The surface that this antibody Fv covers on the CinA protein is mostly helical. One helical stretch offers a mix of charged and hydrophobic side chains, and a neighboring patch is formed by helix and loop residues from earlier in the chain. The structures and binding effects described here all come from a predictive model, and none was measured in a laboratory.

Target sequence: MISKKKITISVAESCTGGLLGAAITSVPGSSEYFFGGVVTYSNDSKENILKVQKSSMMMNGAVSKETAESMASGVRELFGTDIAISITGIAGPGGGTDVKPVGLVWMGVSTKDGNFAKKFNFKGNRDKIRSSAVDSALRLLIETINDLG

Starting design: VH: DVQLQESGPSLVKPSQTLSLTCSVTGDSIEVLSLSWIRKFPGNRLEYMGYVKKNGKTGYNPSLKSRISITRDTSKNQYYLDLNSVTTEDTATYYCANYFLEYWGQGTLVTVSA VL: DIVLTQSPATLSVTPGNSVSLSCRASQSAFQYIHWYQQKSHESPRLLIKFTTMRESGIPSRFSGSGSGTDFTLSINSVETEDFGMYFCQQDFSKIRTFGGGTKLEIK

The predicted pose of the binder on its target:
């Protein structure tokens, strides 16, 4: 059953600022599978902690498929977990452009089978965008766990 | 916004196949990962199974090989077939998205002679 | 299978008072416990997701918590529209399970 399935996870957050880790740890027992996470809010921290390439961020931006995948791969390696989820996006109220509007969020996934990312366009104010990102990350996580089993 | 609507016969005889359709309508419809759930008389809910966006299915072991969930993505329709029904299959049948966040209205199916 | 046991089966309450509904899991589902309300002739409505997160549009009088295998839905100052069935549900496994439900009725 599920209790014999020892899947471990780690997270890398930017725009959510630690809210994903807080949501995971809000229920006692999360330490059985959640190894930890990092909040890499600046581009320097993405590079220094998660080894995201500066040149890639300059070319693609911090909010991009490429950065999300690199963040997930980086945190997976950092914590040595089976799965990693990353979140990078524009929570607003500012920071958006015509090409990358407020509400744009990329989530990366890294597993032994490779890396991929999903794009989201959330509506609402900063708080709603951040909470929607947490919700979608938790769903992406369980979907990923179930696909590995 | 996306809406789900179940349709099909309200009365099925024992030993026949119960066949239901879930129709998806709304703005910017995409292929869904979709679940089927039923509620028995007496308010017990049972998860029946799913079909994912990639076409992969999973079924409740209690239904064994009696259940089949299929789809026609060109019509935005999802189908439930339950073979060899008995009166114990009388229930209200729901479709919902994979994560059970939004549900159809439900359709009562009675199995009786 | 993760078996969810809800208690009590029926809970009678005077509007304005507060209640707690219990859901016990046979093994850990971590934060993947969700709560639904179902009124007569309606579809289930998601109230609380991931044990503690209130769904958009759900009044703040609804809250959720968990400890180990014990999970609770709390309703502060019950209103007349709150009467109906409440179900917990786990989706930590691919094949989800539901609790047997708690009927909330007027005292």

Binder residues are marked VH or VL, for the heavy and light variable domains, and unmarked residues belong to the target. Numbering runs sequentially along each chain rather than following an antibody scheme. Each mutant is made from the best design so far and compared with it.

## Mutant 1: VL K94N

VL K94, in CDR-L3, lies against N146 and hydrogen bonds to its backbone. What happens when a short, neutral asparagine takes its place?

Result: Predicted binding is unchanged, and the lysine stays. The asparagine only grazes N146, which suggests that the lost hydrogen bond contributes little.

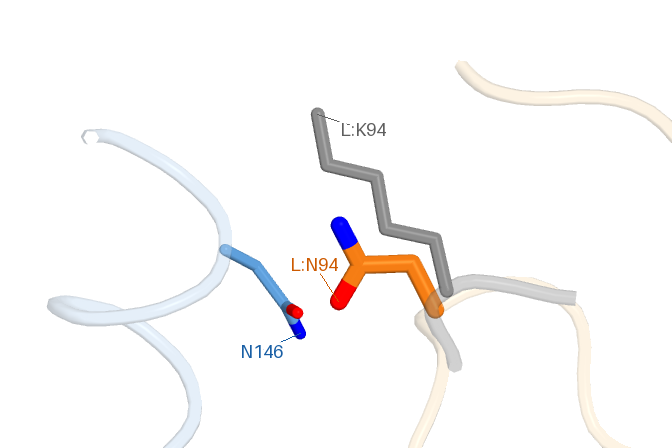
VL K94N near N146, with the old binder laid onto the new pose, the old side chain in gray, the new one in orange and the target in blue. Dashes in these pictures mark polar contacts in a single prediction; the text follows the consensus of the predictions, so the two can differ.

## Mutant 2: VL K94Q

Glutamine is also neutral, but comes closer to lysine in length. How does it fare in place of VL K94, beside N146?

Result: The mutant scores level with the starting design and is set aside. Glutamine rests against N146 without the backbone hydrogen bond, so neither that bond nor the positive charge seems essential.

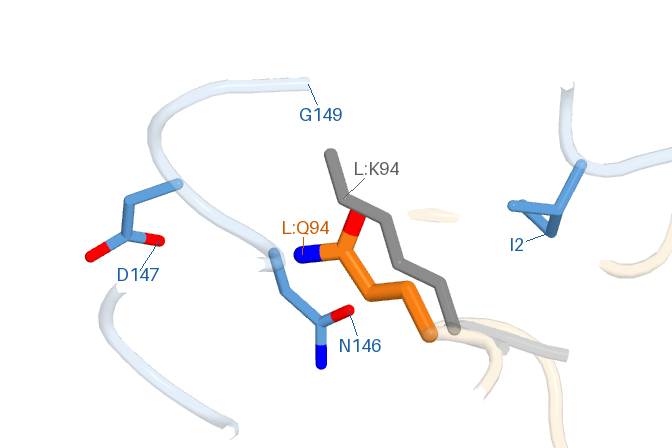
VL K94Q with target residues I2, N146, D147 and G149.

## Mutant 3: VL S93M

VL S93, also in CDR-L3, makes only glancing contact with M1 and N146. Does a longer, hydrophobic methionine make a difference?

Result: There is no clear change in predicted binding, so serine remains. The methionine leans on M1, but a chain terminus is often mobile and may offer little to hold.

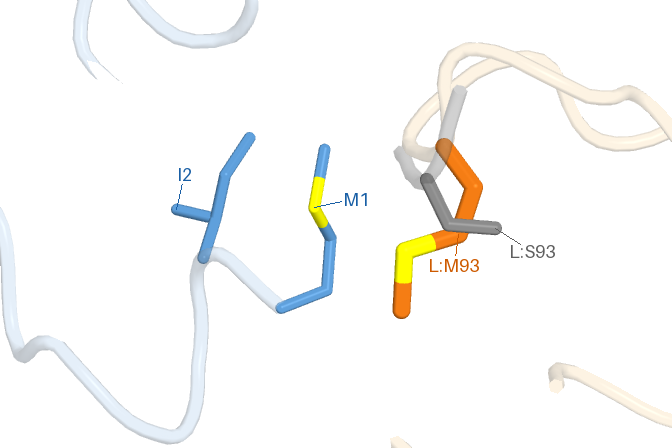
VL S93M with target residues M1 and I2.

## Mutant 4: VL T52I

In CDR-L2, VL T52 just brushes S26. What follows from exchanging it for isoleucine, which is similarly branched but larger and nonpolar?

Result: The replacement is computed to be neutral and is not kept. Isoleucine sits more fully against S26, though covering a small polar residue probably brings little hydrophobic benefit.

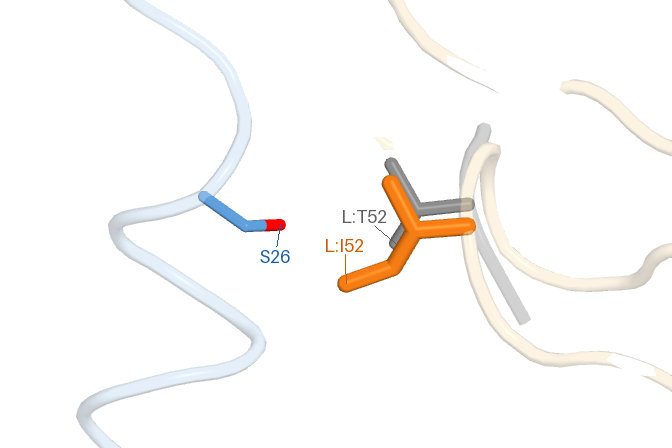
VL T52I beside target residue S26.

## Mutant 5: VL K94Y

VL K94 reaches the backbone of N146 with a flexible chain. What if the position carries the rigid ring of tyrosine instead?

Result: Predicted binding is again unchanged, and lysine is retained. Tyrosine skims I2 and N146, while VL S67 comes into contact with P28 elsewhere. With such different side chains faring alike, VL position 94 looks permissive.

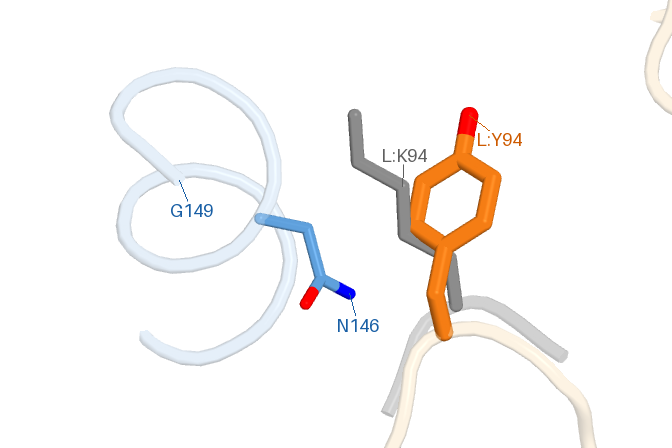
VL K94Y with target residues N146 and G149.

## Mutant 6: VL F50W

VL F50, in CDR-L2, lays its ring against the helical residues L138 and R139. How does this site respond to the larger ring system of tryptophan?

Result: Predicted binding is reduced, so phenylalanine stays. Tryptophan keeps both contacts, reaches I142 and hydrogen bonds to D135. Meanwhile VL Q31 gains contact with I24 but loses its hydrogen bond to Y33. The extra bulk may shift how VL sits, at a cost that the new contacts do not repay.

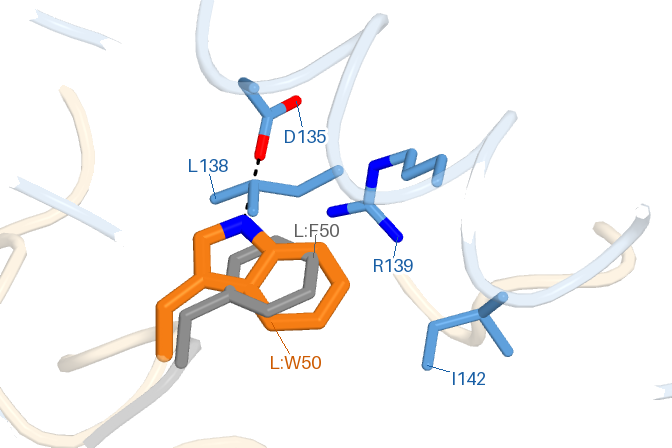
VL F50W among target residues D135, L138, R139 and I142.

## Mutant 7: VL F50Y

Tyrosine preserves the ring that VL F50 presents to L138 and R139 and adds a hydroxyl. What does that addition do?

Result: This mutant scores far below the starting design and is dropped. Tyrosine hydrogen bonds to D135 and lies against D135 and L138, but the contact with R139 disappears, as does the salt bridge from VH K52 to D147. Both replacements here add size and a polar group, so the site may be best fitted by a plain nonpolar ring. Size alone cannot explain why tyrosine costs more than tryptophan.

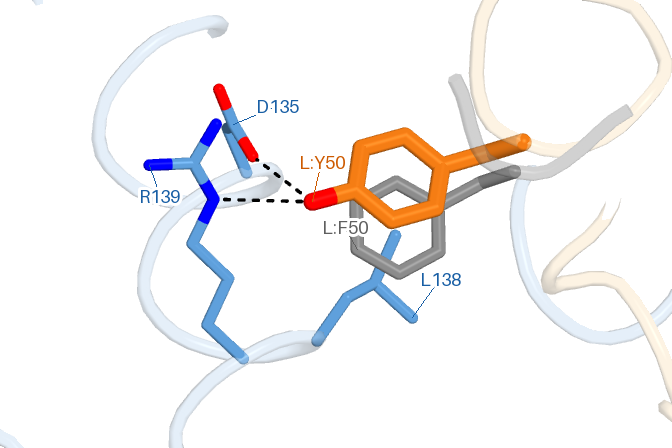
VL F50Y with target residues D135, L138 and R139.

## Mutant 8: VL F30N

VL F30, in CDR-L1, covers G29, E32 and Y33. What is the effect of a small, polar asparagine on this patch?

Result: The replacement is computed to be strongly unfavorable and is discarded. Asparagine touches and hydrogen bonds to Y33, but no longer covers G29 or E32. VL Q31 also loses its own bond to Y33, and VL T51 parts from V27. A hydrogen bond that must compete with water is probably a poor trade for a broad hydrophobic contact.

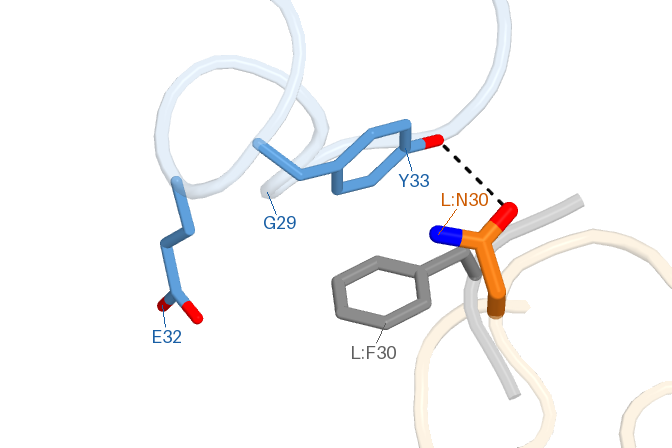
VL F30N with target residues G29, E32 and Y33.

## Mutant 9: VL Q27T

Earlier in CDR-L1, VL Q27 rests on M1. Does shortening it to threonine matter?

Result: Predicted binding holds steady, and the starting design remains the best so far. Threonine has no consistent contact with the target. As with VL S93M, touching M1 appears to count for little.

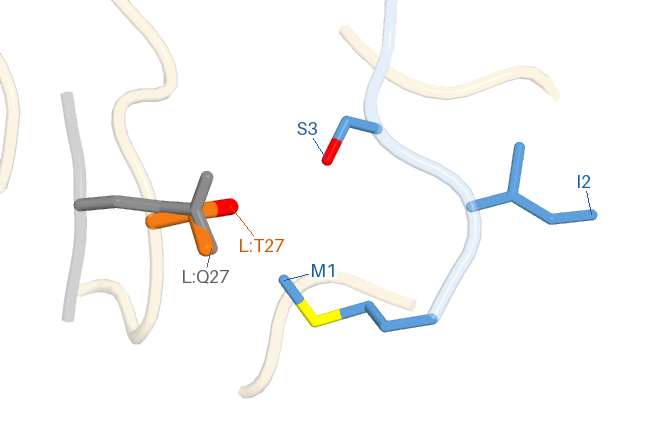
VL Q27T with target residues M1, I2 and S3.

## Mutant 10: VH E101D

VH E101, in CDR-H3, lies along R139 and forms a salt bridge with it, while also sitting near the negatively charged D135. What happens with aspartate, which carries the same charge on a chain one carbon shorter?

Result: Predicted binding is improved, and VH E101D is carried forward. Aspartate gives up the packing against R139 but keeps the salt bridge, and it is no longer close to D135. The close approach between the positive charges of VL K49 and R139 also goes. The likely gain is less repulsion with the attraction preserved.

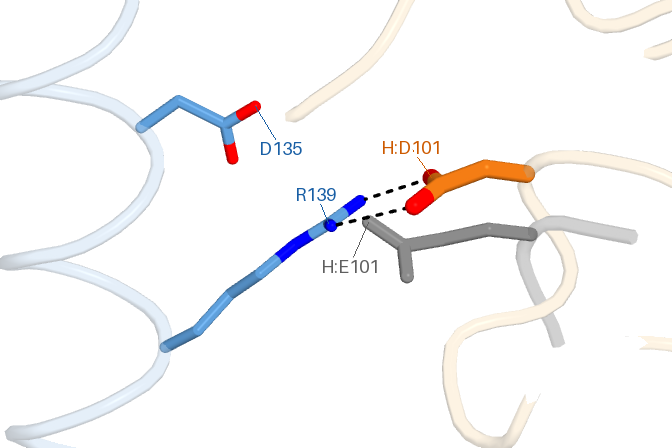
VH E101D with target residues D135 and R139.

## Mutant 11: VH F99M

In the design that now carries VH D101, the ring of VH F99 in CDR-H3 sits against R139 and E143. How does methionine, hydrophobic but flexible, compare?

Result: Predicted binding is sharply reduced, and the mutant is not kept. Methionine still contacts R139, and its backbone hydrogen bonds to that residue, but the contact with E143 is lost. A flat ring may span these two long side chains in a way that a slender chain cannot.

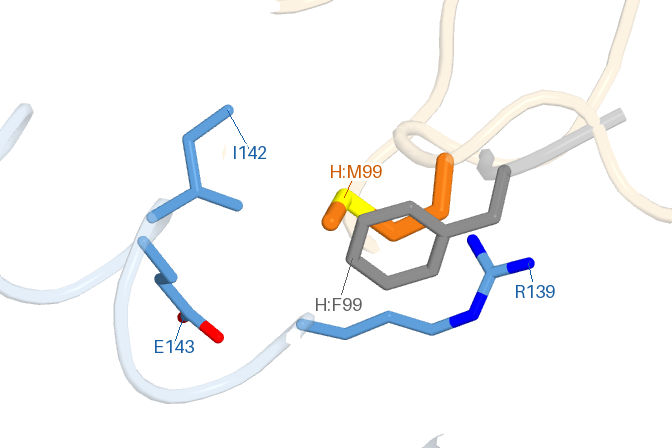
VH F99M with target residues R139, I142 and E143.

## Mutant 12: VH F99Y

What if VH F99 becomes tyrosine, adding a hydroxyl to the ring that meets R139 and E143?

Result: The mutant scores about even with the best design so far, which stays as it is. Tyrosine lies on R139 and hydrogen bonds to E143. Further hydrogen bonds appear from VL T52 to S26 and from the backbone of VL F92 to N146. The ring seems to preserve what matters, while the new bonds may only replace bonds to water.

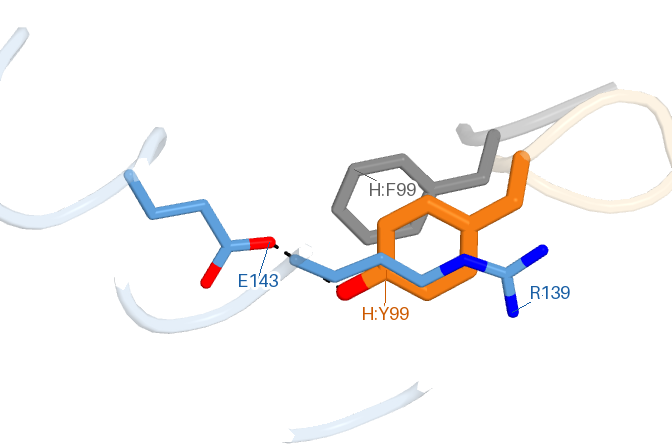
VH F99Y with target residues R139 and E143.

## Mutant 13: VL F92R

VL F92, in CDR-L3, now touches the hydrophobic I2 and I142. What comes of putting a positively charged arginine there?

Result: Predicted binding is unchanged, so phenylalanine remains. Arginine loses I2, keeps I142 and hydrogen bonds to N146 through both backbone and side chain. Its nonpolar stem may partly stand in for the ring, with the polar contacts making up the rest.

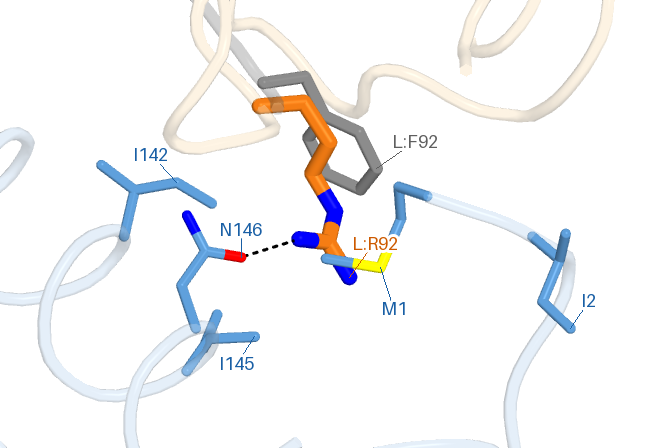
VL F92R with target residues M1, I2, I142, I145 and N146.

## Mutant 14: VH F99G

Glycine at VH F99 removes the side chain that meets R139 and E143 and gives the loop more freedom. How does the design respond?

Result: It scores below the best design so far and is set aside. Glycine hardly reaches R139, which trades its salt bridge with VH D101 for one with VL D91 and ends up near the positive VL R96. VL T52 also gains a hydrogen bond to S26. The ring may help hold R139 in position, although the contacts do not explain why glycine costs less than methionine.

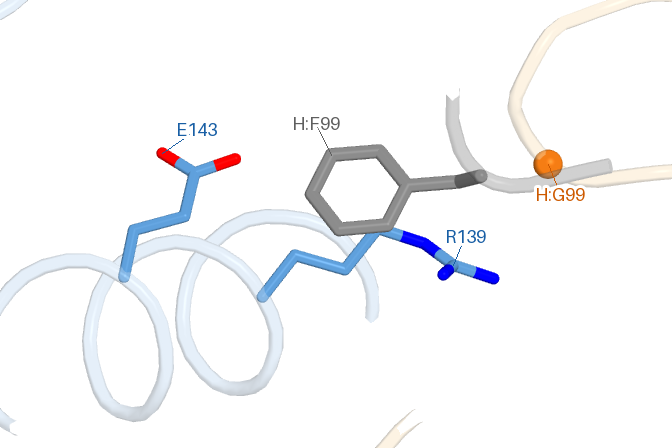
VH F99G with target residues R139 and E143.

## Mutant 15: VH F99W

Tryptophan presents a wider aromatic face than VH F99 does to R139 and E143. What does this replacement bring?

Result: It is computed to be favorable, and VH F99W joins VH E101D in the best design so far. Tryptophan keeps both contacts and extends to I142. The broader ring probably buries more of the helix, in keeping with the pattern that only aromatic residues have maintained or improved predicted binding here.

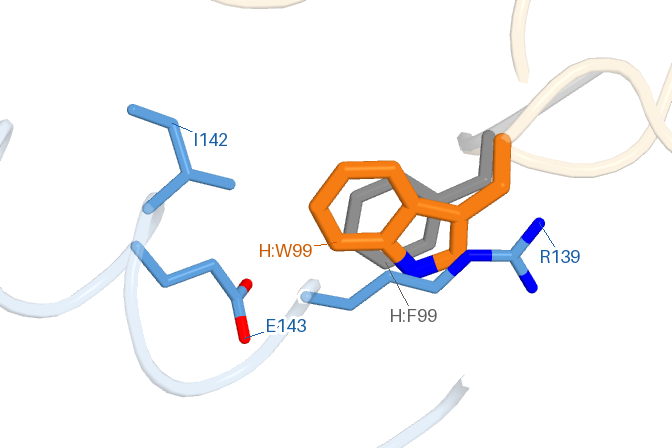
VH F99W with target residues R139, I142 and E143.

## Mutant 16: VL F30M

In the best design so far, VL F30 rests against Y33 alone. What happens when its ring gives way to the flexible, nonpolar chain of methionine?

Result: The mutant scores above that design, and VL F30M is kept. Methionine stays on Y33 and also reaches I145. VL Q31 moves its hydrogen bond from Y33 to the backbone of A23, and VL K94 no longer lies against N146. Unlike asparagine, methionine preserves a hydrophobic contact, and it can probably bend toward I145 more easily than a ring can.

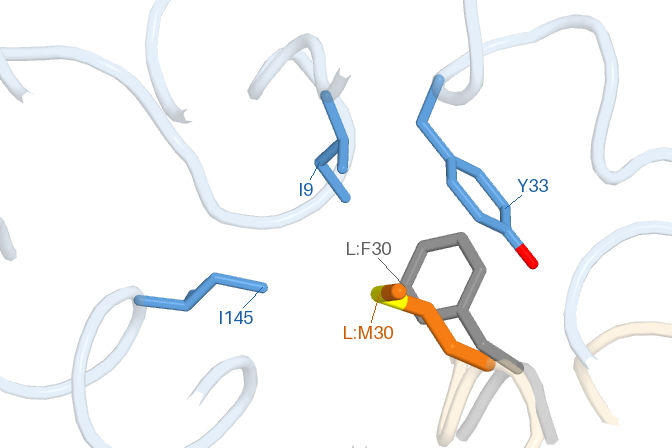
VL F30M with target residues I9, Y33 and I145.

## What this target wants from a binder

The best design overall carries VH E101D, VH F99W and VL F30M. Its predicted binding is greatly improved over the start, and its interface is modelled with confidence.

Final design: VH: DVQLQESGPSLVKPSQTLSLTCSVTGDSIEVLSLSWIRKFPGNRLEYMGYVKKNGKTGYNPSLKSRISITRDTSKNQYYLDLNSVTTEDTATYYCANYWLDYWGQGTLVTVSA VL: DIVLTQSPATLSVTPGNSVSLSCRASQSAMQYIHWYQQKSHESPRLLIKFTTMRESGIPSRFSGSGSGTDFTLSINSVETEDFGMYFCQQDFSKIRTFGGGTKLEIK

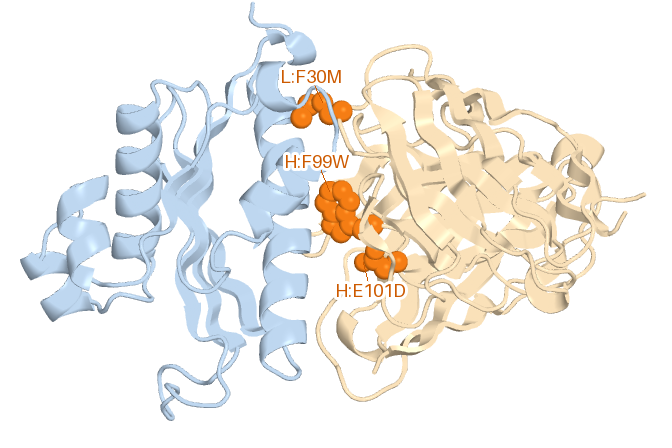
The whole final complex, with the target in pale blue, the binder in pale orange and the side chains of VH D101, VH W99 and VL M30 as orange spheres.

The predictions favor a binder centered on R139 and the helix around it. They prefer a broad aromatic ring at VH position 99 to span R139, I142 and E143, and a short acidic side chain at VH position 101 to pair with R139 while staying clear of D135. At VL position 50 they favor phenylalanine against D135, L138 and R139, and at VL position 30 a flexible hydrophobic chain that meets both Y33 and I145.

In the final model, salt bridges from VL K49 to D135 and from VH K52 to E143 surround this core, along with hydrogen bonds from VL Q31 and VL Y32 to the target backbone, though no mutant tests these residues directly. The replacements tried at VL positions 27, 52, 92, 93 and 94 leave predicted binding about the same.

The predictions argue against removing the ring at VH position 99, enlarging it or adding a hydroxyl at VL position 50, and placing a small polar residue at VL position 30. Each of those mutants gains a hydrogen bond somewhere and still scores lower, so on this surface the predictions favor well-fitted nonpolar contact and well-spaced charges over extra hydrogen bonds.